# Designing a nanobody against a DUF2551 protein

The target is a DUF2551 domain-containing protein from Methanohalobium.

Target sequence: MDSLQLKIKHRLQKFIEKDEDGVRSNILCVFLNKNKLTIDDLYSIITTKYNISRNSVASMVGYIQSKLGIIQSYKKDYKSPTVYYLKDKYAFIIKMVLKQKFTVS

Starting nanobody, numbered sequentially along the chain: QVQLQESGGGLVQAGGSLRLSCAASGTDLRYDHMGWYRQAPGKQREWVAGILGVGATAYADFVKGRFTISRDNAKNTVFLQMNSLKPEDTAVYYCNRFNFRTREPLGPWGKGTQVTVSS

This is the structural model for those sequences.
Amino acid sequence: MDSLQLKIKHRLQKFIEKDEDGVRSNILCVFLNKNKLTIDDLYSIITTKYNISRNSVASMVGYIQSKLGIIQSYKKDYKSPTVYYLKDKYAFIIKMVLKQKFTVS
Amino acid sequence: QVQLQESGGGLVQAGGSLRLSCAASGTDLRYDHMGWYRQAPGKQREWVAGILGVGATAYADFVKGRFTISRDNAKNTVFLQMNSLKPEDTAVYYCNRFNFRTREPLGPWGKGTQVTVSS
Repeated sequence: MDSLQLKIKHRLQKFIEKDEDGVRSNILCVFLNKNKLTIDDLYSIITTKYNISRNSVASMVGYIQSKLGIIQSYKKDYKSPTVYYLKDKYAFIIKMVLKQKFTVS
Repeated sequence: QVQLQESGGGLVQAGGSLRLSCAASGTDLRYDHMGWYRQAPGKQREWVAGILGVGATAYADFVKGRFTISRDNAKNTVFLQMNSLKPEDTAVYYCNRFNFRTREPLGPWGKGTQVTVSS
């Protein structure tokens, strides 16, 4: 694991430590299982399970992108919603962090 | 919206085996951390086993290698294979989504499935 990957691992560990209601880990699992998501796509999945606003989901995705650096985004054009997707090289780190937190606790 | 249906319970002799199933509607289990809980008469509901959305598993200490949790994403179903059953395993068994950090259940309970182990 290179130095950037280690830095991202530590960011993920801190991110998951604050996961009081399970929303953070669920969002990460959705990104691991879907190629591309809009905020509306993610919200429709999450709201079936959690009492959370669309704005809170959008803020969480923004945090995951800007502070964790594990997802990227694009827009087709200015009228289209932003599409987010996981950077493939970090999928194994996410899985490792979740597994370690579960099995060590 | 999330509906869970437990099945596969029944009466079995000590040392026997049962396989429990948990079918979900209204959600895709691929994203969920799913767990089994049990409640014996007069006792609190207790966590038995869990499987994360990423496939990692853990078990309560009393399981001692006798039970195996698994999932079949194509069937949107979670299983609990129960071997070497003991009378003390007698309980109603429930599945639920759970907080993998605390093992606390997150969603509504189903009706459960009764497991009765005779000596």

All structures and binding outcomes here are predictions, with no measurements behind them.

## Round 1: D32->R

Q: Binder D32, in CDR1, hydrogen-bonds to target N26 and forms a salt bridge with target K49. What does D32->R do?

A: It is expected to reduce affinity greatly, and the starting design remains the parent, the base for further substitutions. No reliable binding geometry emerges, perhaps because arginine and target K49 repel each other.

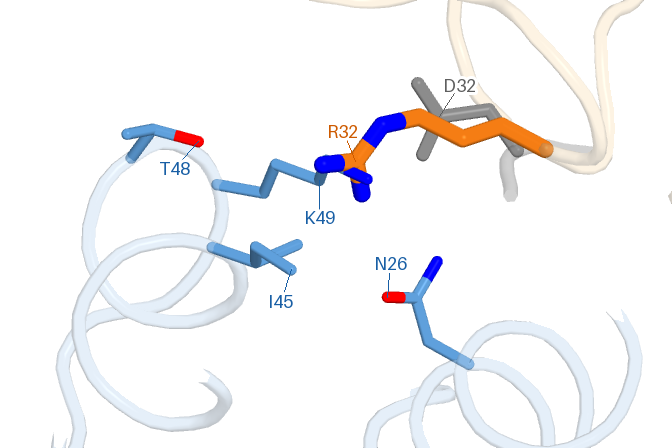
D32->R laid onto the parent's pose near target N26 and K49, with the old side chain gray, the new one orange and target residues blue. The close-ups each come from a single predicted structure, whose polar contacts are dashed; some don't hold up in repeat predictions, and the text doesn't count them.

## Round 2: G26->N

Q: Binder G26, in CDR1, only grazes target T48. How does G26->N fare?

A: Predicted binding is essentially unchanged, and the parent stays. Asparagine finds no lasting target contact, suggesting a peripheral position.

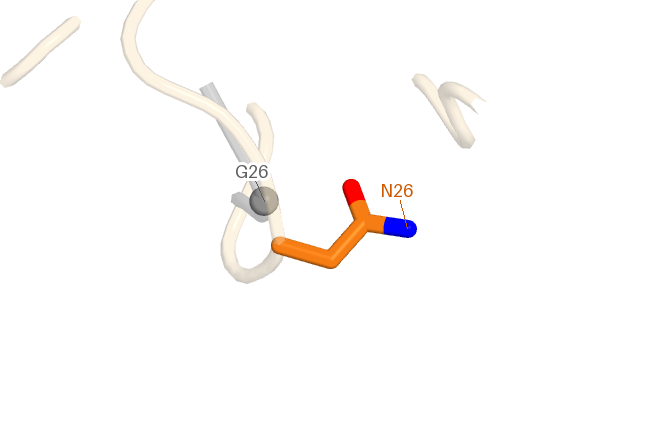
G26->N, with no target residue near enough to draw.

## Round 3: F100->L

Q: Binder F100, in CDR3, sits against target I16, S25, L98, K101 and F102. What follows from F100->L?

A: The variant is a better predicted binder and becomes the parent. Leucine keeps target L98, K101 and F102. Elsewhere, binder R103 gains contact with target F102, including a backbone hydrogen bond, and binder V2 reaches target K49, while binder V54 leaves target L98. The benefit may come from this wider rearrangement.

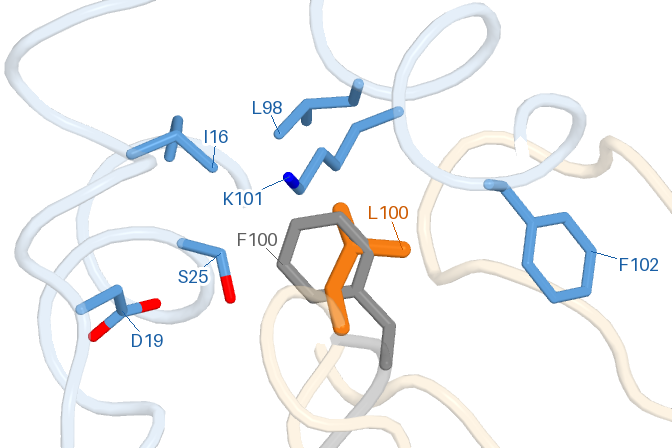
F100->L among target I16, S25, L98, K101 and F102.

## Round 4: A58->F

Q: Binder A58, in CDR2, touches target F102. What happens with A58->F?

A: The prediction is about level, so the parent stays. The ring touches target F102 and T103, while binder L52 shifts from target L98 to K99 and binder T27 leaves target K49. Gains and losses may cancel.

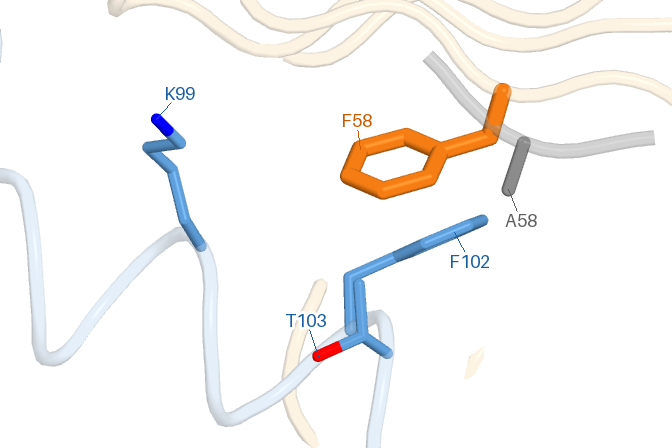
A58->F beside target K99, F102 and T103.

## Round 5: Y31->R

Q: Binder Y31, in CDR1, lies against target C29, V30, N33 and I45, with a backbone hydrogen bond to target N26. How does Y31->R compare?

A: It comes out far behind in the prediction. Arginine touches target C29 and hydrogen-bonds to N33, but loses N26, V30 and I45. This largely nonpolar patch probably suits a broad ring better than a flexible, charged chain.

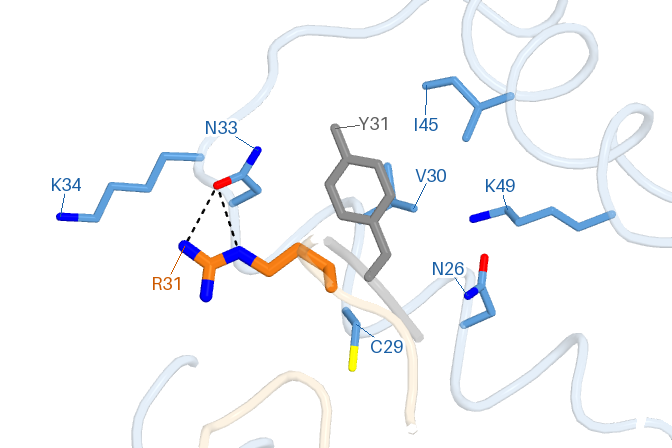
Y31->R near target N26, C29, V30, N33 and I45.

## Round 6: L52->Q and N99->T

Q: Binder L52, in CDR2, contacts target L98 and F102. Binder N99, in CDR3, hydrogen-bonds to the target backbone at D19 and E20. What do L52->Q and N99->T do together?

A: The modelled interface deteriorates sharply, leaving no dependable placement. Glutamine may be too polar for its neighbors, or threonine too short to reach the backbone; their effects cannot be separated.

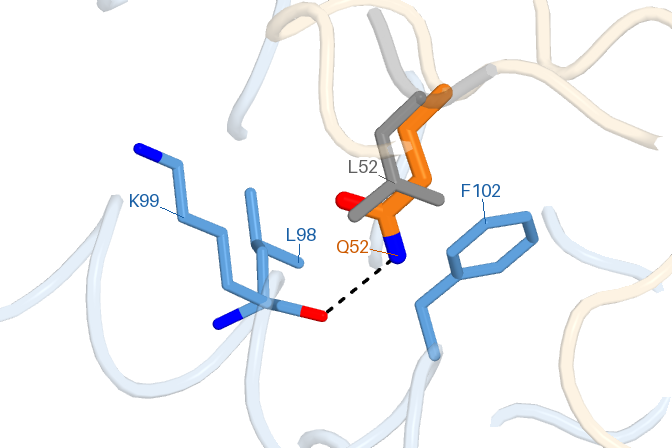
L52->Q beside target L98, K99 and F102.

## Round 7: R101->I

Q: Binder R101, in CDR3, lies along target E17, D19 and K101 and hydrogen-bonds to the E17 backbone. What comes of R101->I?

A: The variant is expected to be a much weaker binder. Isoleucine keeps target D19 and K101 but loses E17, and binder V2 and T27 also lose contacts. The acidic stretch probably favors a long, positive hydrogen-bond donor.

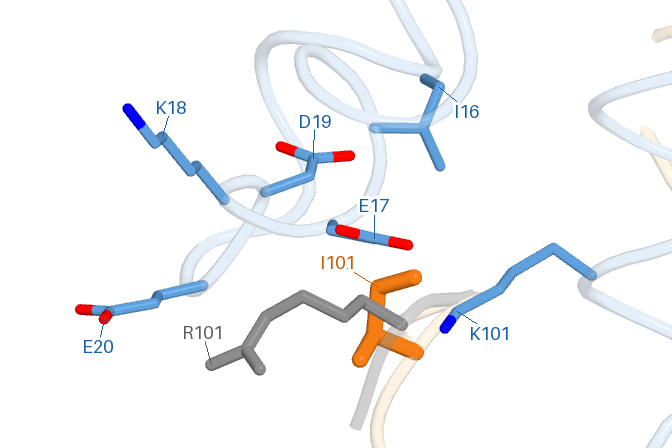
R101->I near target E17, D19 and K101.

## Round 8: Y31->S and N99->D

Q: Binder Y31 covers the patch around target V30 and I45, while binder N99 bonds to the backbone of target D19 and E20. How do Y31->S and N99->D fare?

A: Together they are expected to reduce affinity greatly. Serine hydrogen-bonds to target N26 and K49 but loses N33 and I45. Aspartate loses the backbone bonds and merely brushes the acidic loop. Reduced packing and charge repulsion could both contribute.

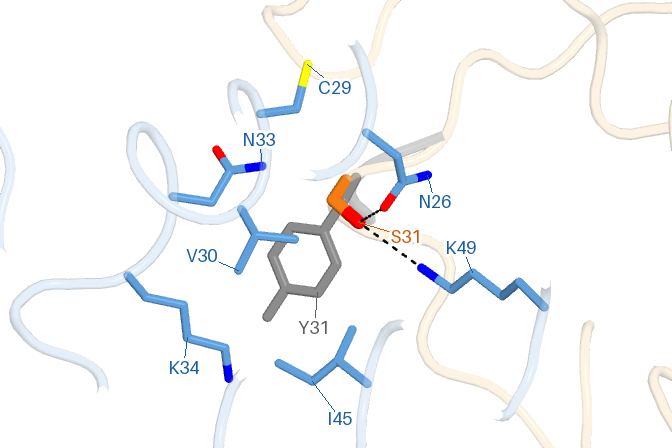
Y31->S near target N26, V30, I45 and K49.

## Round 9: H33->Y

Q: Binder H33, in CDR1, hydrogen-bonds to target S25. What does H33->Y bring?

A: The result is a far poorer predicted binder, whose position on the target is uncertain. Tyrosine may be too long to preserve the bond without crowding the site.

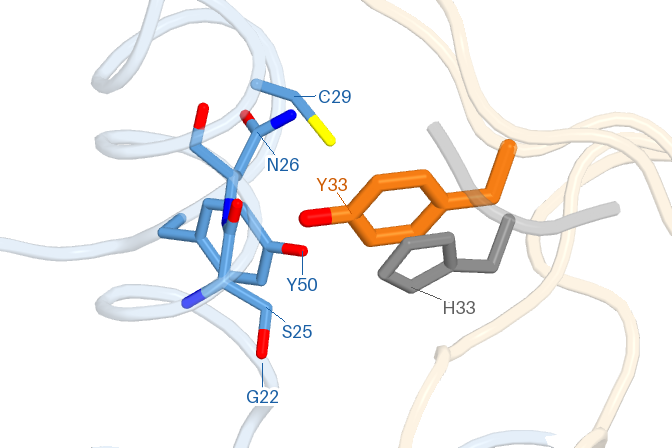
H33->Y near target G22, S25 and N26.

## Round 10: D32->W

Q: Binder D32 still pairs with target N26 and K49 through a hydrogen bond and a salt bridge. What follows from D32->W?

A: It is expected to enhance affinity and is carried forward. Tryptophan gives up both polar links but rests against target N26, I45, K49 and Y50, with some contacts shifting elsewhere. Broad aromatic packing apparently outweighs the salt bridge, without the repulsion arginine may have introduced.

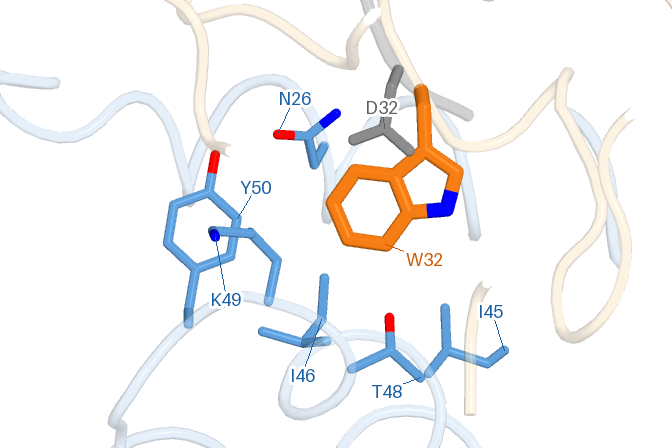
D32->W among target N26, I45, K49 and Y50.

## Round 11: Y31->L

Q: Binder Y31 now contacts target V30, N33 and I45, with its backbone bond to target N26. How does Y31->L compare?

A: The modelled interface deteriorates markedly. Leucine keeps the bond and touches target V30, K34 and I45, losing N33. So small a contact change hardly explains the drop, though it suggests that tyrosine offers more than hydrophobicity.

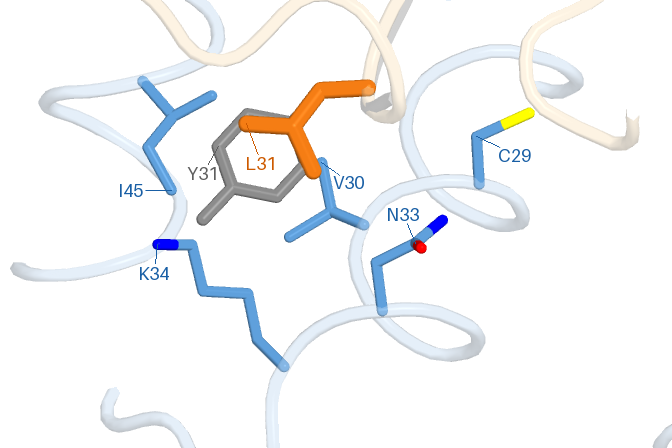
Y31->L beside target V30, N33, K34 and I45.

## Round 12: L52->M and R103->N

Q: Binder L52 touches target L98 and F102, and binder R103, in CDR3, hydrogen-bonds to that phenylalanine's backbone. What happens with L52->M and R103->N?

A: The pair comes out far behind in the prediction. Methionine adds target K99, while asparagine bonds to target S105 in place of F102. Among other shifts, binder V54 loses target K99 and binder L100 loses target K101. Either substitution might disturb the fit along this helix.

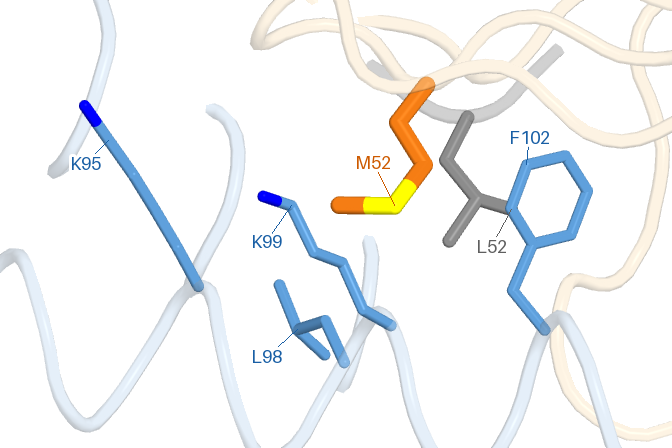
L52->M near target L98, K99 and F102.

## Round 13: G50->L

Q: Binder G50, in CDR2, makes only glancing contact with target F102. What does G50->L do?

A: A much weaker binder is expected, and no convincing complex is found. There may be no room for a bulky side chain here.

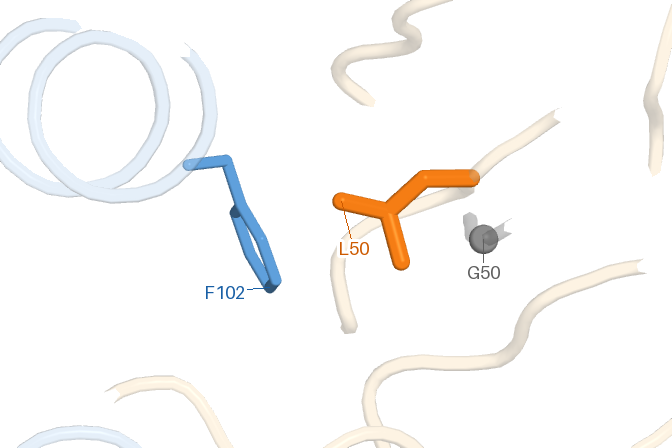
G50->L beside target F102.

## Round 14: R30->S

Q: Binder R30, in CDR1, rests against target N33. What comes of R30->S?

A: Predicted affinity holds roughly steady, and the parent is kept. Serine retains the contact and adds a backbone hydrogen bond to target N33, so arginine's length and charge seem dispensable.

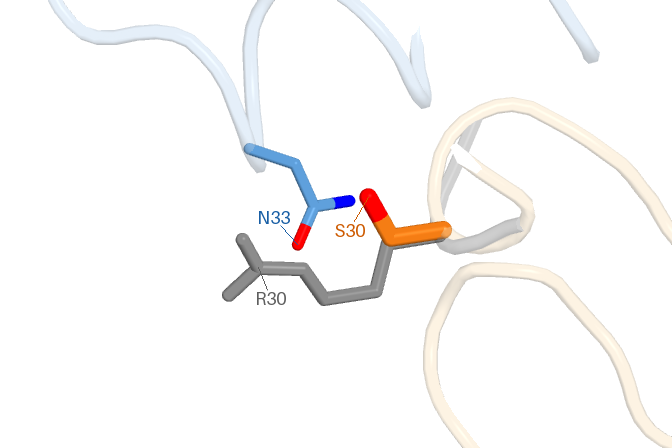
R30->S beside target N33.

## Round 15: A58->V

Q: The methyl group of binder A58 lies by target F102. How does A58->V fare?

A: The variant is a poorer predicted binder. Valine reaches target F102 and T103, as the tolerated phenylalanine did, so neither these contacts nor size explain the result. Branching close to the backbone might fit awkwardly.

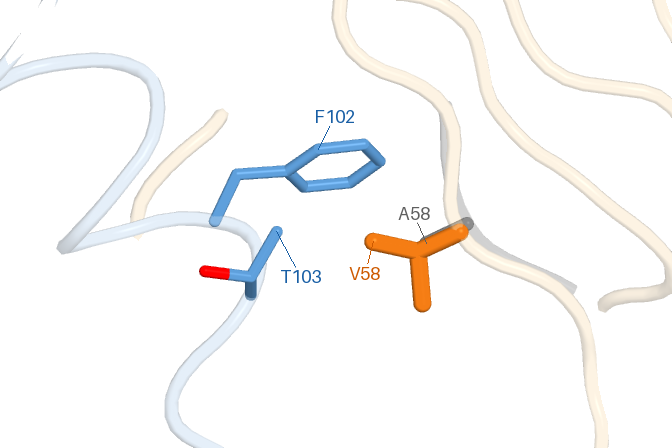
A58->V beside target F102 and T103.

## Round 16: L100->F and L106->A

Q: In CDR3, binder L100 contacts target S25, L98, K101 and F102, while binder L106 touches target K49 and makes a backbone hydrogen bond to it. What do L100->F and L106->A do together?

A: The modelled interface improves, and both enter the parent. Phenylalanine keeps leucine's partners, and alanine touches target K49 without the bond. Binder W32 gains target I46, while binder W47 and R103 lose links to target F102. Since leucine beat phenylalanine in round 3, the preference may depend on context, but neither substitution can be credited alone.

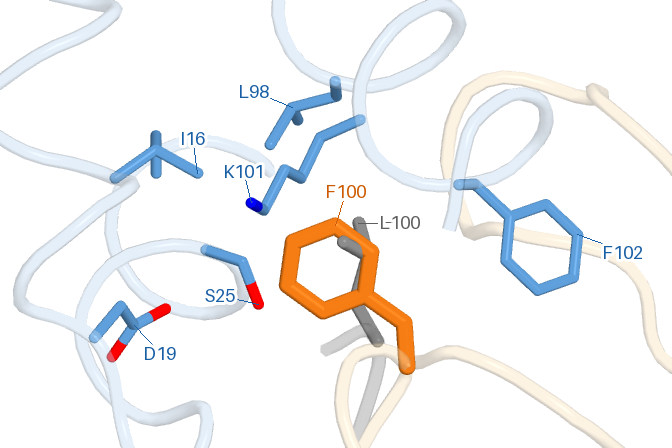
L100->F among target S25, L98, K101 and F102.

## Round 17: H33->N and N99->H

Q: Binder H33 hydrogen-bonds to target S25, and binder N99 to the backbone of target E20 and D21. What follows from H33->N and N99->H?

A: They are expected to reduce affinity sharply. Asparagine loses target S25, although the new histidine bonds to the target backbone at E20 and G22. Binder Y31 also loses its bond to target N26. A loosened CDR1 is plausible, but either substitution could be responsible.

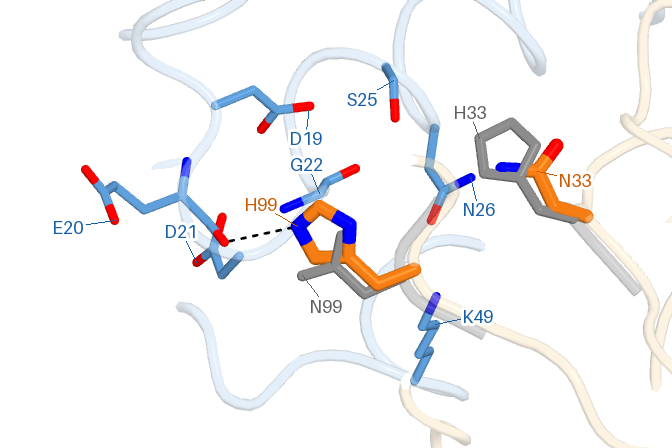
H33->N and N99->H near target E20, D21, G22, S25 and N26.

## Round 18: R30->W

Q: Binder R30 now touches target N33 and makes a backbone hydrogen bond to it. How does R30->W compare?

A: It comes out behind in the prediction and is dropped. Both interactions persist, and binder W47 regains target F102, so the contacts leave the decline unexplained.

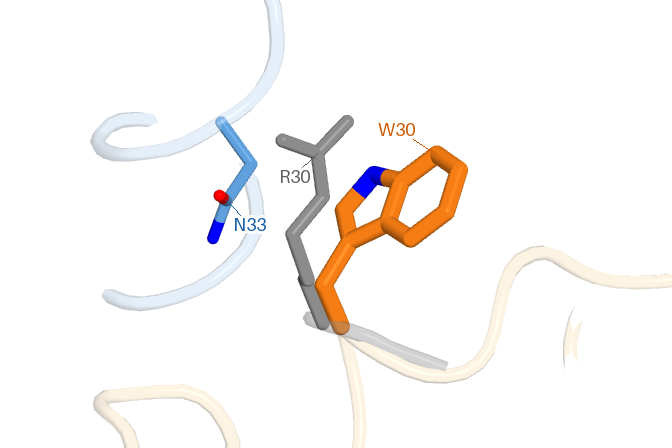
R30->W beside target N33.

## What the predictions favor

The best design comes from round 16 and is expected to be a much stronger binder than the start. It carries D32->W and L106->A, with position 100 back at phenylalanine.

Final sequence: QVQLQESGGGLVQAGGSLRLSCAASGTDLRYWHMGWYRQAPGKQREWVAGILGVGATAYADFVKGRFTISRDNAKNTVFLQMNSLKPEDTAVYYCNRFNFRTREPAGPWGKGTQVTVSS

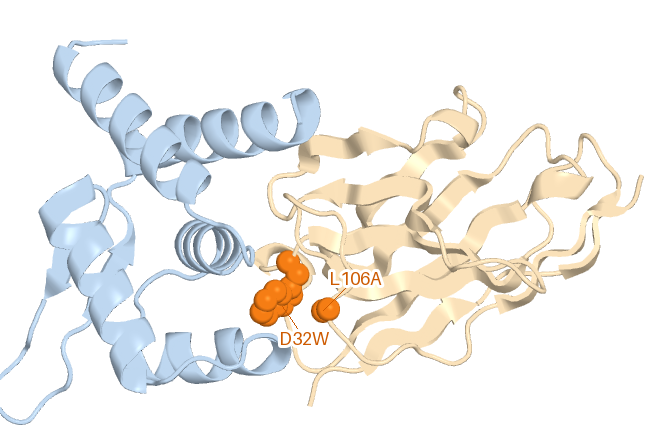
The final complex, with the target pale blue, the binder pale orange and side chains differing from the start as orange spheres.

In CDR1, the predictions favor aromatic binder residues Y31 and W32 against the target surface around V30, I45, K49 and Y50, with binder H33 bonding to target S25. In CDR3, they favor hydrogen-bond donors facing the target backbone from E17 to D21: binder R101 and probably N99, which was only changed in pairs.

Around target L98 and F102, the favored designs present hydrophobic binder side chains: L52, F98 and phenylalanine or leucine at 100. Binder A106 is supported only alongside F100.

The predictions argue against arginine at binder position 32, replacing Y31 with arginine or leucine, and removing the donor at 101. They also disfavor tyrosine at 33, leucine at 50, valine at 58 and tryptophan at 30.